# Side-chain swaps in a nanobody against a carboxypeptidase regulatory-like domain

The target is a bacterial carboxypeptidase regulatory-like domain-containing protein.

Target sequence: MRIFSLLVVLLLASFGCDSGPKLYDISGKVSFDGVPVAKGDITLRPEKTSTAPQGAMIKDGSFQMKANEGKYKVEIISTRLVPGKKGPMGEDAIEEFIPEKYNTKTTLSAEVKTTGKNELLFELTSKK

Starting nanobody, numbered sequentially along the chain: EVQLAESGGGLVEPGGSLRLSCAASGRISRFRKVGWGRQAPGKQRELVATITSSGLIFYVDSVKGRFTISRDNAKNTVYLQMNSLKPEDTAVYYCNALSPTVSNIAFLSWGQGTQVTVSS

Predicted starting complex, target first:
């Protein structure tokens, strides 16, 4: 059974007691150069309003989260250890390998809808 | 380069609580992530909880609902409130911080660790 089916069932169970802005279930997948992103962070930044960013960890190419309806800019980062490299105090060196066009200078967007499934797919590439 | 100093560890009975503190030499609001990891004897270090620079908080499943991470930017301190402690939580707990990137490289700093022991 796919994770997406469980999220739809969970959404239906949330009827009846909501006194604030409604949150919608979101699921998705992230790959980089055809390989699922093993570990990373996805952030949904509202395009409008003072609403705080929402996000989730990416694990084995998948993520799940909740967010308000609306349009978002999407930021994706992932890191890996750089073998054999340490900082001056013995710190581990960590490489952020997802290009800036998918985070600090993101061109990615998403819309969270009130109807249907919110299933997102991000197929990222190192190519220009 | 940041120096991190943990405190608040100790011996506690199952079901008890502890609050860990991590004092940082640099401003924690400037780091991409701050958080906590732990290492039990004979095991690899594992993530426990993190706060990103945007304020997003993540927990590993084994502590979700029992542990709460927070930060106080004015005091330059990160906290881990640990409730409903189990013997499986016994480990050395380390504070960590991920620096801003320079040419896509950041440095992950760890503190010296503080021992948490949960046993009767």
């Amino acid at each position: 059974m796919r994770i997406f089916s469980l999220l739809v069932v969970l959404l239906l169970a949330s009827f009846g007691c909501d006194s604030g802005p409604k949150l919608y279930d979101i699921s998705g997948k992230v790959s980089f150069d055809g390989v699922p992103v093993a570990k990373g962070d996805i952030t949904l930044r509202p395009e409008k309003t003072s609403t705080a960013p929402q996000g989730a960890m990416i694990k084995d190419g998948s993520f799940q989260m909740k967010a308000n309806e609306g349009k978002y800019k999407v930021e994706i980062i992932s890191t890996r250890l750089v073998p054999g490299k340490k900082g001056p105090m013995g710190e581990d060196a960590i490489e952020e390998f997802i290009p800036e066009k998918y985070n600090t200078k993101t061109t990615l967007s998403a819309e969270v809808k009130t109807t249907g499934k919110n299933e997102l797919l991000f197929e990222l590439t190192s190519k220009k | 380069e940041v120096q991190l100093a943990e405190s608040g560890g100790g011996l506690v009975e199952p079901g008890g609580s502890l609050r860990l503190s991590c004092a940082a030499s640099g401003r924690i609001s400037r780091f991409r992530k701050v958080g906590w990891g732990r290492q039990a004897p004979g095991k690899q270090r594992e993530l426990v909880a993190t706060i990103t620079s945007s304020g997003l908080i993540f927990y590993v499943d084994s502590v979700k609902g029992r542990f709460t991470i927070s930060r106080d930017n004015a005091k330059n301190t990160v906290y881990l409130q640990m409730n409903s402690l189990k013997p499986e939580d016994t480990a050395v707990y380390y504070c960590n911080a991920l620096s801003p990137t320079v040419s896509n490289i950041a440095f992950l700093s760890w503190g010296q660790g503080t021992q948490v022991t949960v046993s009767s």

All structures and binding outcomes here are computed predictions, not measurements.

## N104W/F107H/S109Y

These swaps lie in the binder's CDR3 loop. Asn104 shares a backbone hydrogen bond with target Glu96, Phe107 rests against target Gly87, Glu91 and Ala93, and Ser109 grazes target Glu91. The predicted effect on binding is detrimental, so the starting design remains the parent. The mutant cannot be placed reliably on the target, which leaves the cause open.

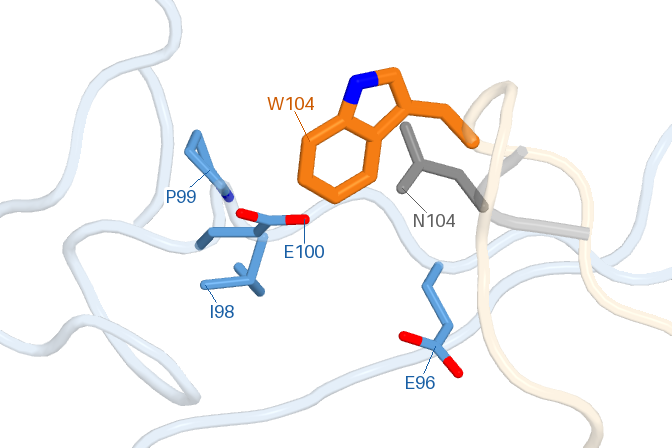
N104W near target Glu96, Pro99 and Glu100, with the old side chain in gray, the new one in orange and target residues in blue. Throughout, dashed lines are the polar contacts of just the one model drawn; some don't hold up in repeat predictions, and the text doesn't count them.

## L56H/N104Y/F107H

Binder Leu56, in CDR2, lies against target Thr43, Gln54 and Gly55. It changes together with Asn104, bonded to target Glu96, and Phe107, beside target Gly87. These swaps make predicted binding much weaker, and the parent is kept. No dependable complex emerges. Replacing two hydrophobic side chains with the more polar histidine may cost packing, but no swap is isolated.

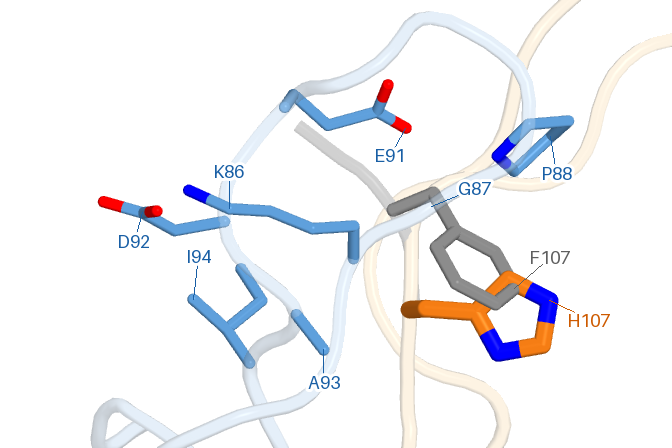
F107H among target Lys86, Gly87, Glu91 and Ala93.

## N104G/F107Y/L108E

Binder Leu108 pairs its backbone with target Asp92 and touches target Ile94, Asn104 pairs with target Glu96, and Phe107 packs between them. Here the modelled result is lower affinity, and the swaps are dropped. The mutant's placement is uncertain. Glycine could loosen the paired stretch of CDR3, though its effect cannot be separated from the other two.

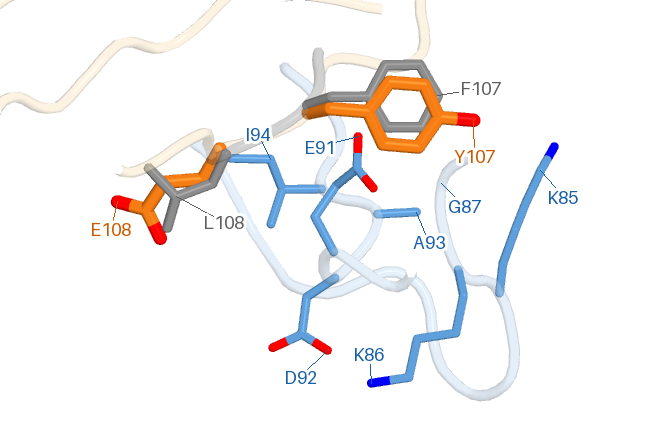
F107Y/L108E beside target Gly87, Glu91, Asp92 and Ile94.

## L56I/L98I/F107Y

Binder Leu56 covers target Thr43, Gln54 and Gly55, Leu98 meets target Ile94, and Phe107 lies on target Gly87, Glu91 and Ala93. Introduced together, these conservative swaps are a predicted improvement for binding, and the mutant becomes the parent.

Ile56 adds target Pro53 to its contacts, Ile98 keeps target Ile94, and Tyr107 also reaches target Lys86. Elsewhere, binder Ala106 gains packing against target Ile94, while binder Phe58 loses target Ala56. A closer overall fit probably explains the gain, with no single swap taking the credit.

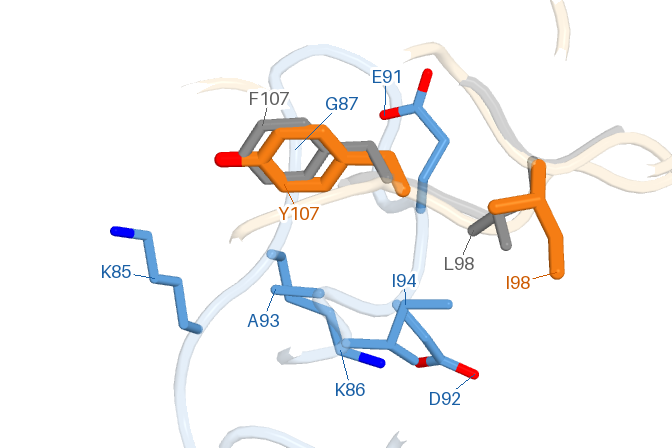
F107Y/L98I with target Lys86, Gly87, Glu91, Ala93 and Ile94.

## I56Y

The parent's Ile56 contacts target Thr43, Pro53, Gln54 and Gly55. The computed effect of I56Y on binding is strongly detrimental, so isoleucine stays.

Tyr56 lies along target Gln54, Gly55 and Ala56 and hydrogen-bonds to the Gly55 backbone, but it gives up Thr43 and Pro53. Binder Tyr107 also loses target Lys86. The site appears to suit a compact aliphatic side chain, and a new hydrogen bond does not seem to repay the displaced packing.

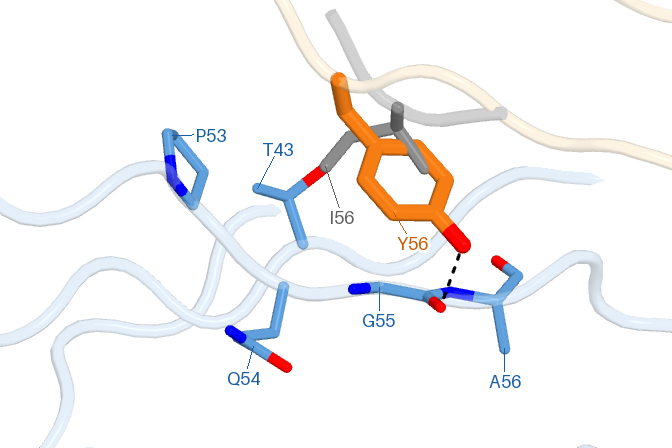
I56Y beside target Thr43, Pro53, Gln54, Gly55 and Ala56.

## F58W/T101I/Y107I

Binder Phe58 touches target Met57, Thr101 hydrogen-bonds to target Glu96, and Tyr107 spans target Lys86, Gly87, Glu91 and Ala93. The three swaps make modelled binding weaker and are not kept.

Trp58 still meets target Met57, but Ile101 has no hydroxyl to offer and makes no lasting contact, and Ile107 falls short of target Lys86. Binder Leu47 also loses target Met57. These losses plausibly outweigh the new contacts of binder Asn104 and Leu108.

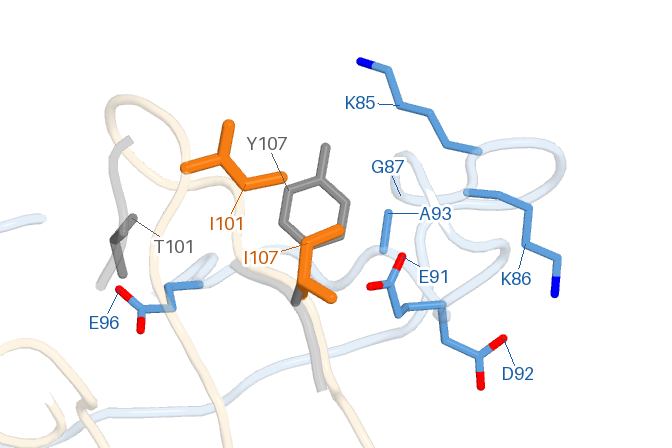
Y107I/T101I with target Lys86, Gly87, Glu91, Ala93 and Glu96.

## L108E

In the parent, Leu108 holds target Asp92 through a backbone hydrogen bond. On its own, L108E raises predicted affinity, and this mutant becomes the parent.

Glu108 keeps the bond and packs against target Ile94, although its charge sits close to the like charge of Asp92. Farther away, binder Glu46 forms a salt bridge with target Lys59, Phe58 gains target Asp41 and Gly55, and Ile56 releases target Gln54 and Gly55. The local chemistry does not readily explain the gain, which may come from this wider adjustment. The same swap was part of the losing N104G/F107Y/L108E, so a combination can hide a useful change.

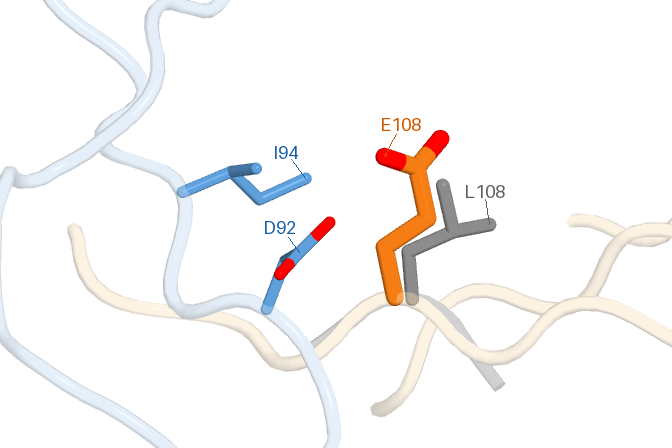
L108E next to target Asp92 and Ile94.

## I56L/Y107E/E108L

Binder Ile56, on target Thr43 and Pro53, and Glu108, on target Asp92 and Ile94, revert to leucine, while Tyr107, beside target Glu91, becomes glutamate. In this binder, the combination is a large predicted setback and is discarded. No reliable binding mode is found. Both leucines were tolerated in the starting design, so suspicion falls on Glu107, which would trade ring packing for a negative charge near target Glu91.

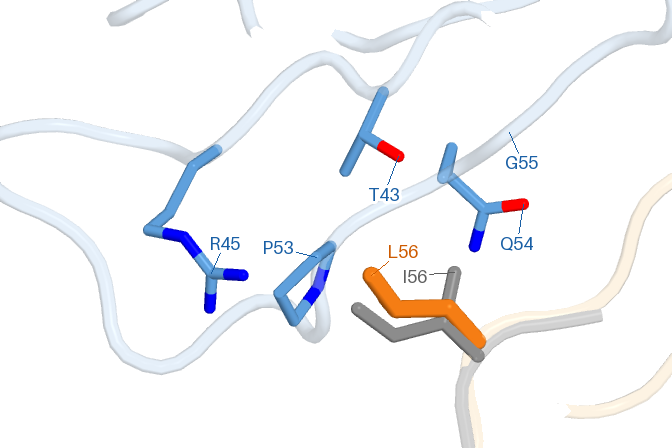
I56L, with the mutant overlaid on the parent's pose, near target Thr43, Arg45 and Pro53.

## I105H/Y107S/S109K

In CDR3, Ile105 leans on target Glu95, Tyr107 covers the patch around target Gly87, and Ser109 brushes target Glu91. The expected effect of these swaps on binding is severely detrimental, and the parent stands. The mutant has no trustworthy placement. Serine is probably too small to replace the ring, although either of the other swaps may contribute.

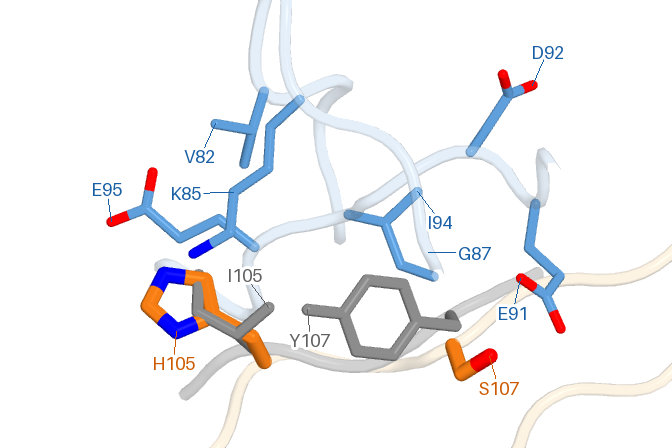
Y107S/I105H, overlaid on the parent's pose, with target Val82, Lys85, Gly87, Glu91 and Glu95.

## I57G/F58Y/Y59R

In CDR2, Ile57 skims target Gly55, Phe58 sits against target Asp41, Gly55, Ala56 and Met57, and Tyr59 pairs its backbone with target Met57. Changing all three makes predicted binding far weaker, so none is retained. The complex is too uncertain to read contacts from. Rewriting consecutive residues, one to flexible glycine, may unsettle the segment that lies along this target strand.

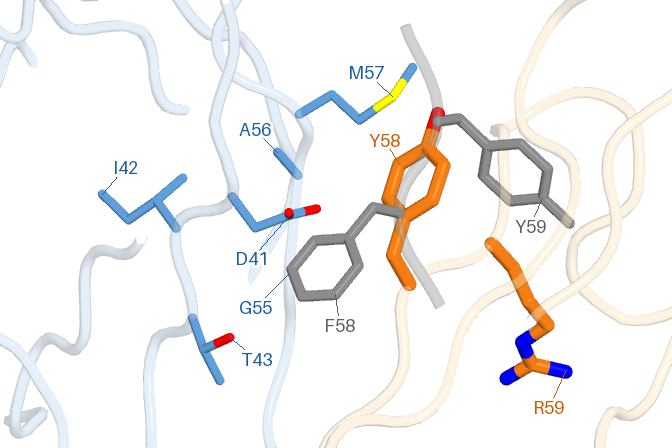
F58Y/Y59R beside target Asp41, Gly55, Ala56 and Met57.

## Y107F

This swap removes only the hydroxyl from binder Tyr107, which contacts target Lys86, Gly87, Glu91 and Ala93. It leaves computed affinity about unchanged, and the parent keeps tyrosine. Phe107 reaches the same residues, including Lys86, which suggests that the aromatic ring does the work and the hydroxyl adds little.

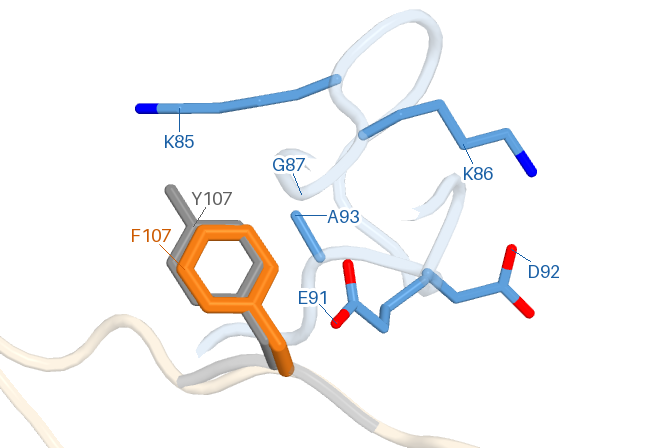
Y107F among target Lys86, Gly87, Glu91 and Ala93.

## R32A/S54E/A106S

Arg32, in CDR1, forms a salt bridge with target Glu96. Binder Ser54 has no stable target contact, and Ala106 both touches target Ile94 and pairs with its backbone. Introduced into the parent, these swaps are a large predicted improvement for binding, and all are carried forward.

Glu54 forms a salt bridge with target Arg45, Ser106 keeps the backbone bond but loses the packing, and Ala32 makes no persistent contact. Binder Thr50 gains target Met57. The new charge pair is a plausible source of the gain, though no mutant isolates it. The Arg32 bridge appears dispensable in this combination.

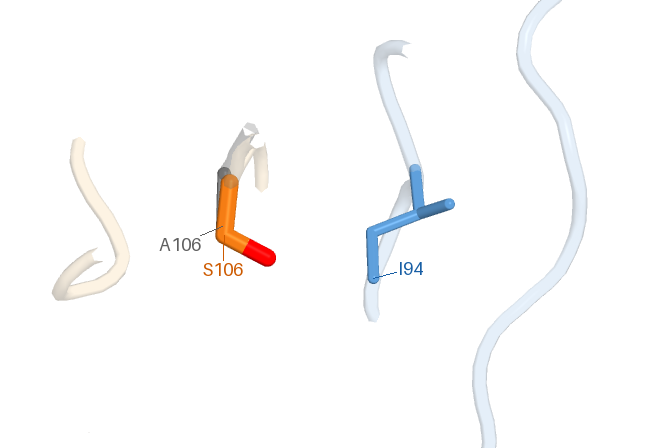
A106S next to target Ile94.

## E54Y/F58S/I105Q

Binder Glu54 pairs with target Arg45, Phe58 covers target Asp41 and Gly55 through Met57, and Ile105 rests on target Glu95. The predicted effect of replacing them is strongly detrimental, and the parent is unchanged. No convincing complex results. The swaps remove a charge and two hydrophobic side chains at once, and any of these losses could matter.

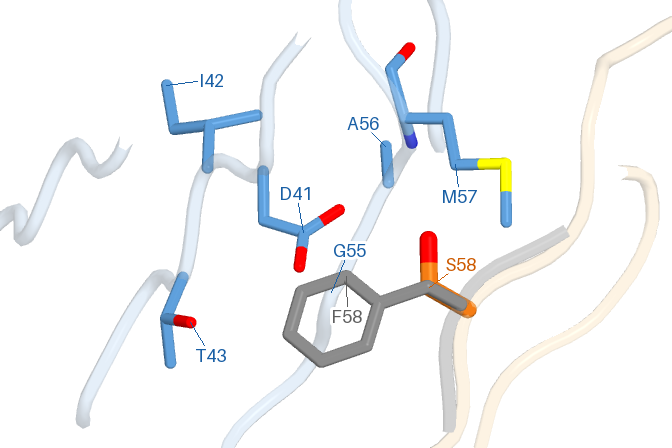
F58S, overlaid on the parent's pose, near target Asp41, Gly55, Ala56 and Met57.

## I98E/I105G/S109Y

Binder Ile98 contacts target Ile94, Ile105 contacts target Glu95, and Ser109 only just reaches target Glu91. These swaps make modelled binding much weaker and are set aside.

The binder shifts on the target. Glu98 still meets target Ile94 and Tyr109 settles against target Glu91, but Gly105 merely grazes target Lys85. Binder Thr101 and Asn104 both lose their hydrogen bonds to target Glu96. A charge against hydrophobic Ile94 and a flexible glycine may together loosen CDR3.

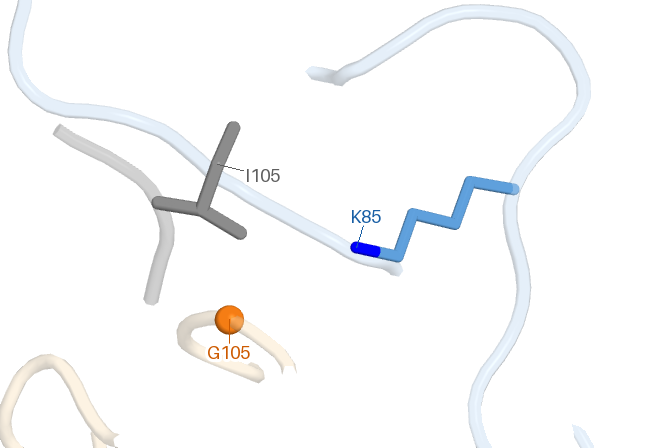
I105G near target Lys85, with the parent overlaid on the mutant's pose.

## Y59S/T101I/E108F

Binder Tyr59 now lightly touches target Ala56 and Met57, Thr101 hydrogen-bonds to target Glu96, and Glu108 engages target Asp92 and Ile94. Here the result is a steep fall in predicted affinity, so the parent is retained. The mutant's position is unresolved. Both mutants carrying T101I fare worse, consistent with a useful threonine hydroxyl, but each includes other swaps.

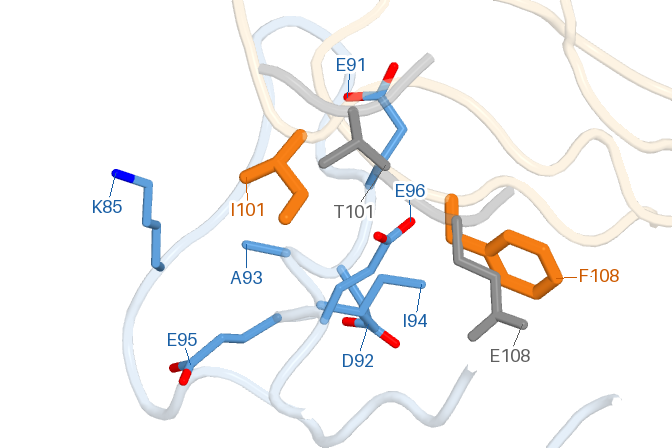
E108F/T101I, overlaid on the parent's pose, with target Asp92, Ile94 and Glu96.

## Y59F/S106R/Y107I

Binder Tyr59 brushes target Ala56 and Met57, Ser106 pairs with the backbone of target Ile94, and Tyr107 spans target Lys86, Gly87, Glu91 and Ala93. Introduced together, the swaps are a major setback for expected binding and are not adopted.

Phe59 skims target Met57, while Arg106 keeps the backbone bond and adds a salt bridge to target Glu96. Ile107 again misses target Lys86, and binder Glu46, Thr50 and Asp61 lose target Lys59, Met57 and Gln64, respectively. The added bridge apparently cannot offset losses spread across the interface.

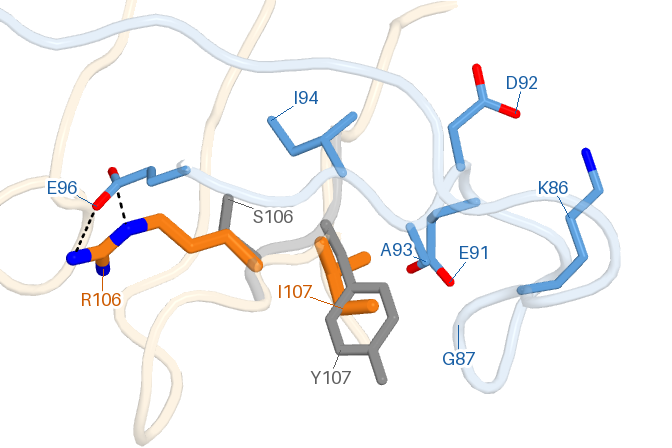
Y107I/S106R with target Lys86, Gly87, Ile94 and Glu96.

## The resulting design and what the target favors

The best design carries R32A/S54E/L56I/L98I/A106S/F107Y/L108E. It is predicted to bind far better than the starting nanobody, and its interface is modelled with confidence.

Final sequence: EVQLAESGGGLVEPGGSLRLSCAASGRISRFAKVGWGRQAPGKQRELVATITSEGIIFYVDSVKGRFTISRDNAKNTVYLQMNSLKPEDTAVYYCNAISPTVSNISYESWGQGTQVTVSS

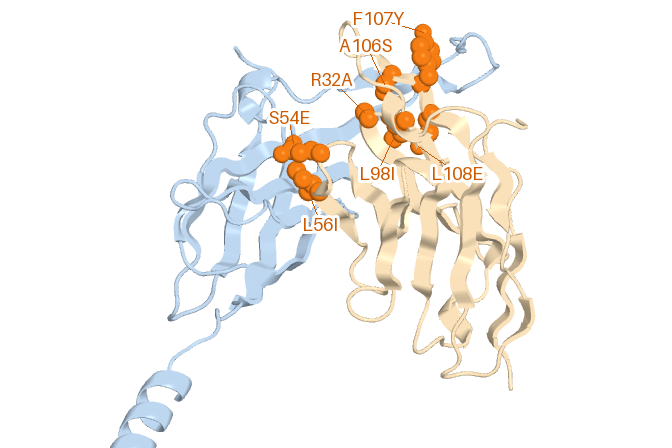
The whole final complex, with the target in pale blue, the binder in pale orange and side chains that differ from the start as orange spheres.

The predictions favor a CDR3 that runs along the target strand, with binder positions 104, 106 and 108 making backbone hydrogen bonds to target Glu96, Ile94 and Asp92. Around this pairing, they favor aliphatic side chains at 98 and 105, against target Ile94 and Glu95, and a threonine at 101 that bonds to target Glu96. Position 107 suits an aromatic ring, with tyrosine and phenylalanine about equal. At 108, glutamate is preferred to leucine despite the nearby negative charge.

In CDR2, the favored residues are a compact aliphatic at 56, against target Thr43 and Pro53, and phenylalanine at 58, over target Gly55 through Met57. Salt bridges complete the modelled interface, joining binder Lys33, Glu46 and Glu54 to target Asp41, Lys59 and Arg45, respectively.

The clearest thing to avoid is tyrosine at binder position 56. On the weaker evidence of combined swaps, the predictions also disfavor glycine in the contacting segments, replacing Phe58, Thr101 or Ile105, and putting histidine, isoleucine, serine or glutamate at 107. An extra hydrogen bond or salt bridge does not by itself ensure better predicted binding when existing contacts are lost.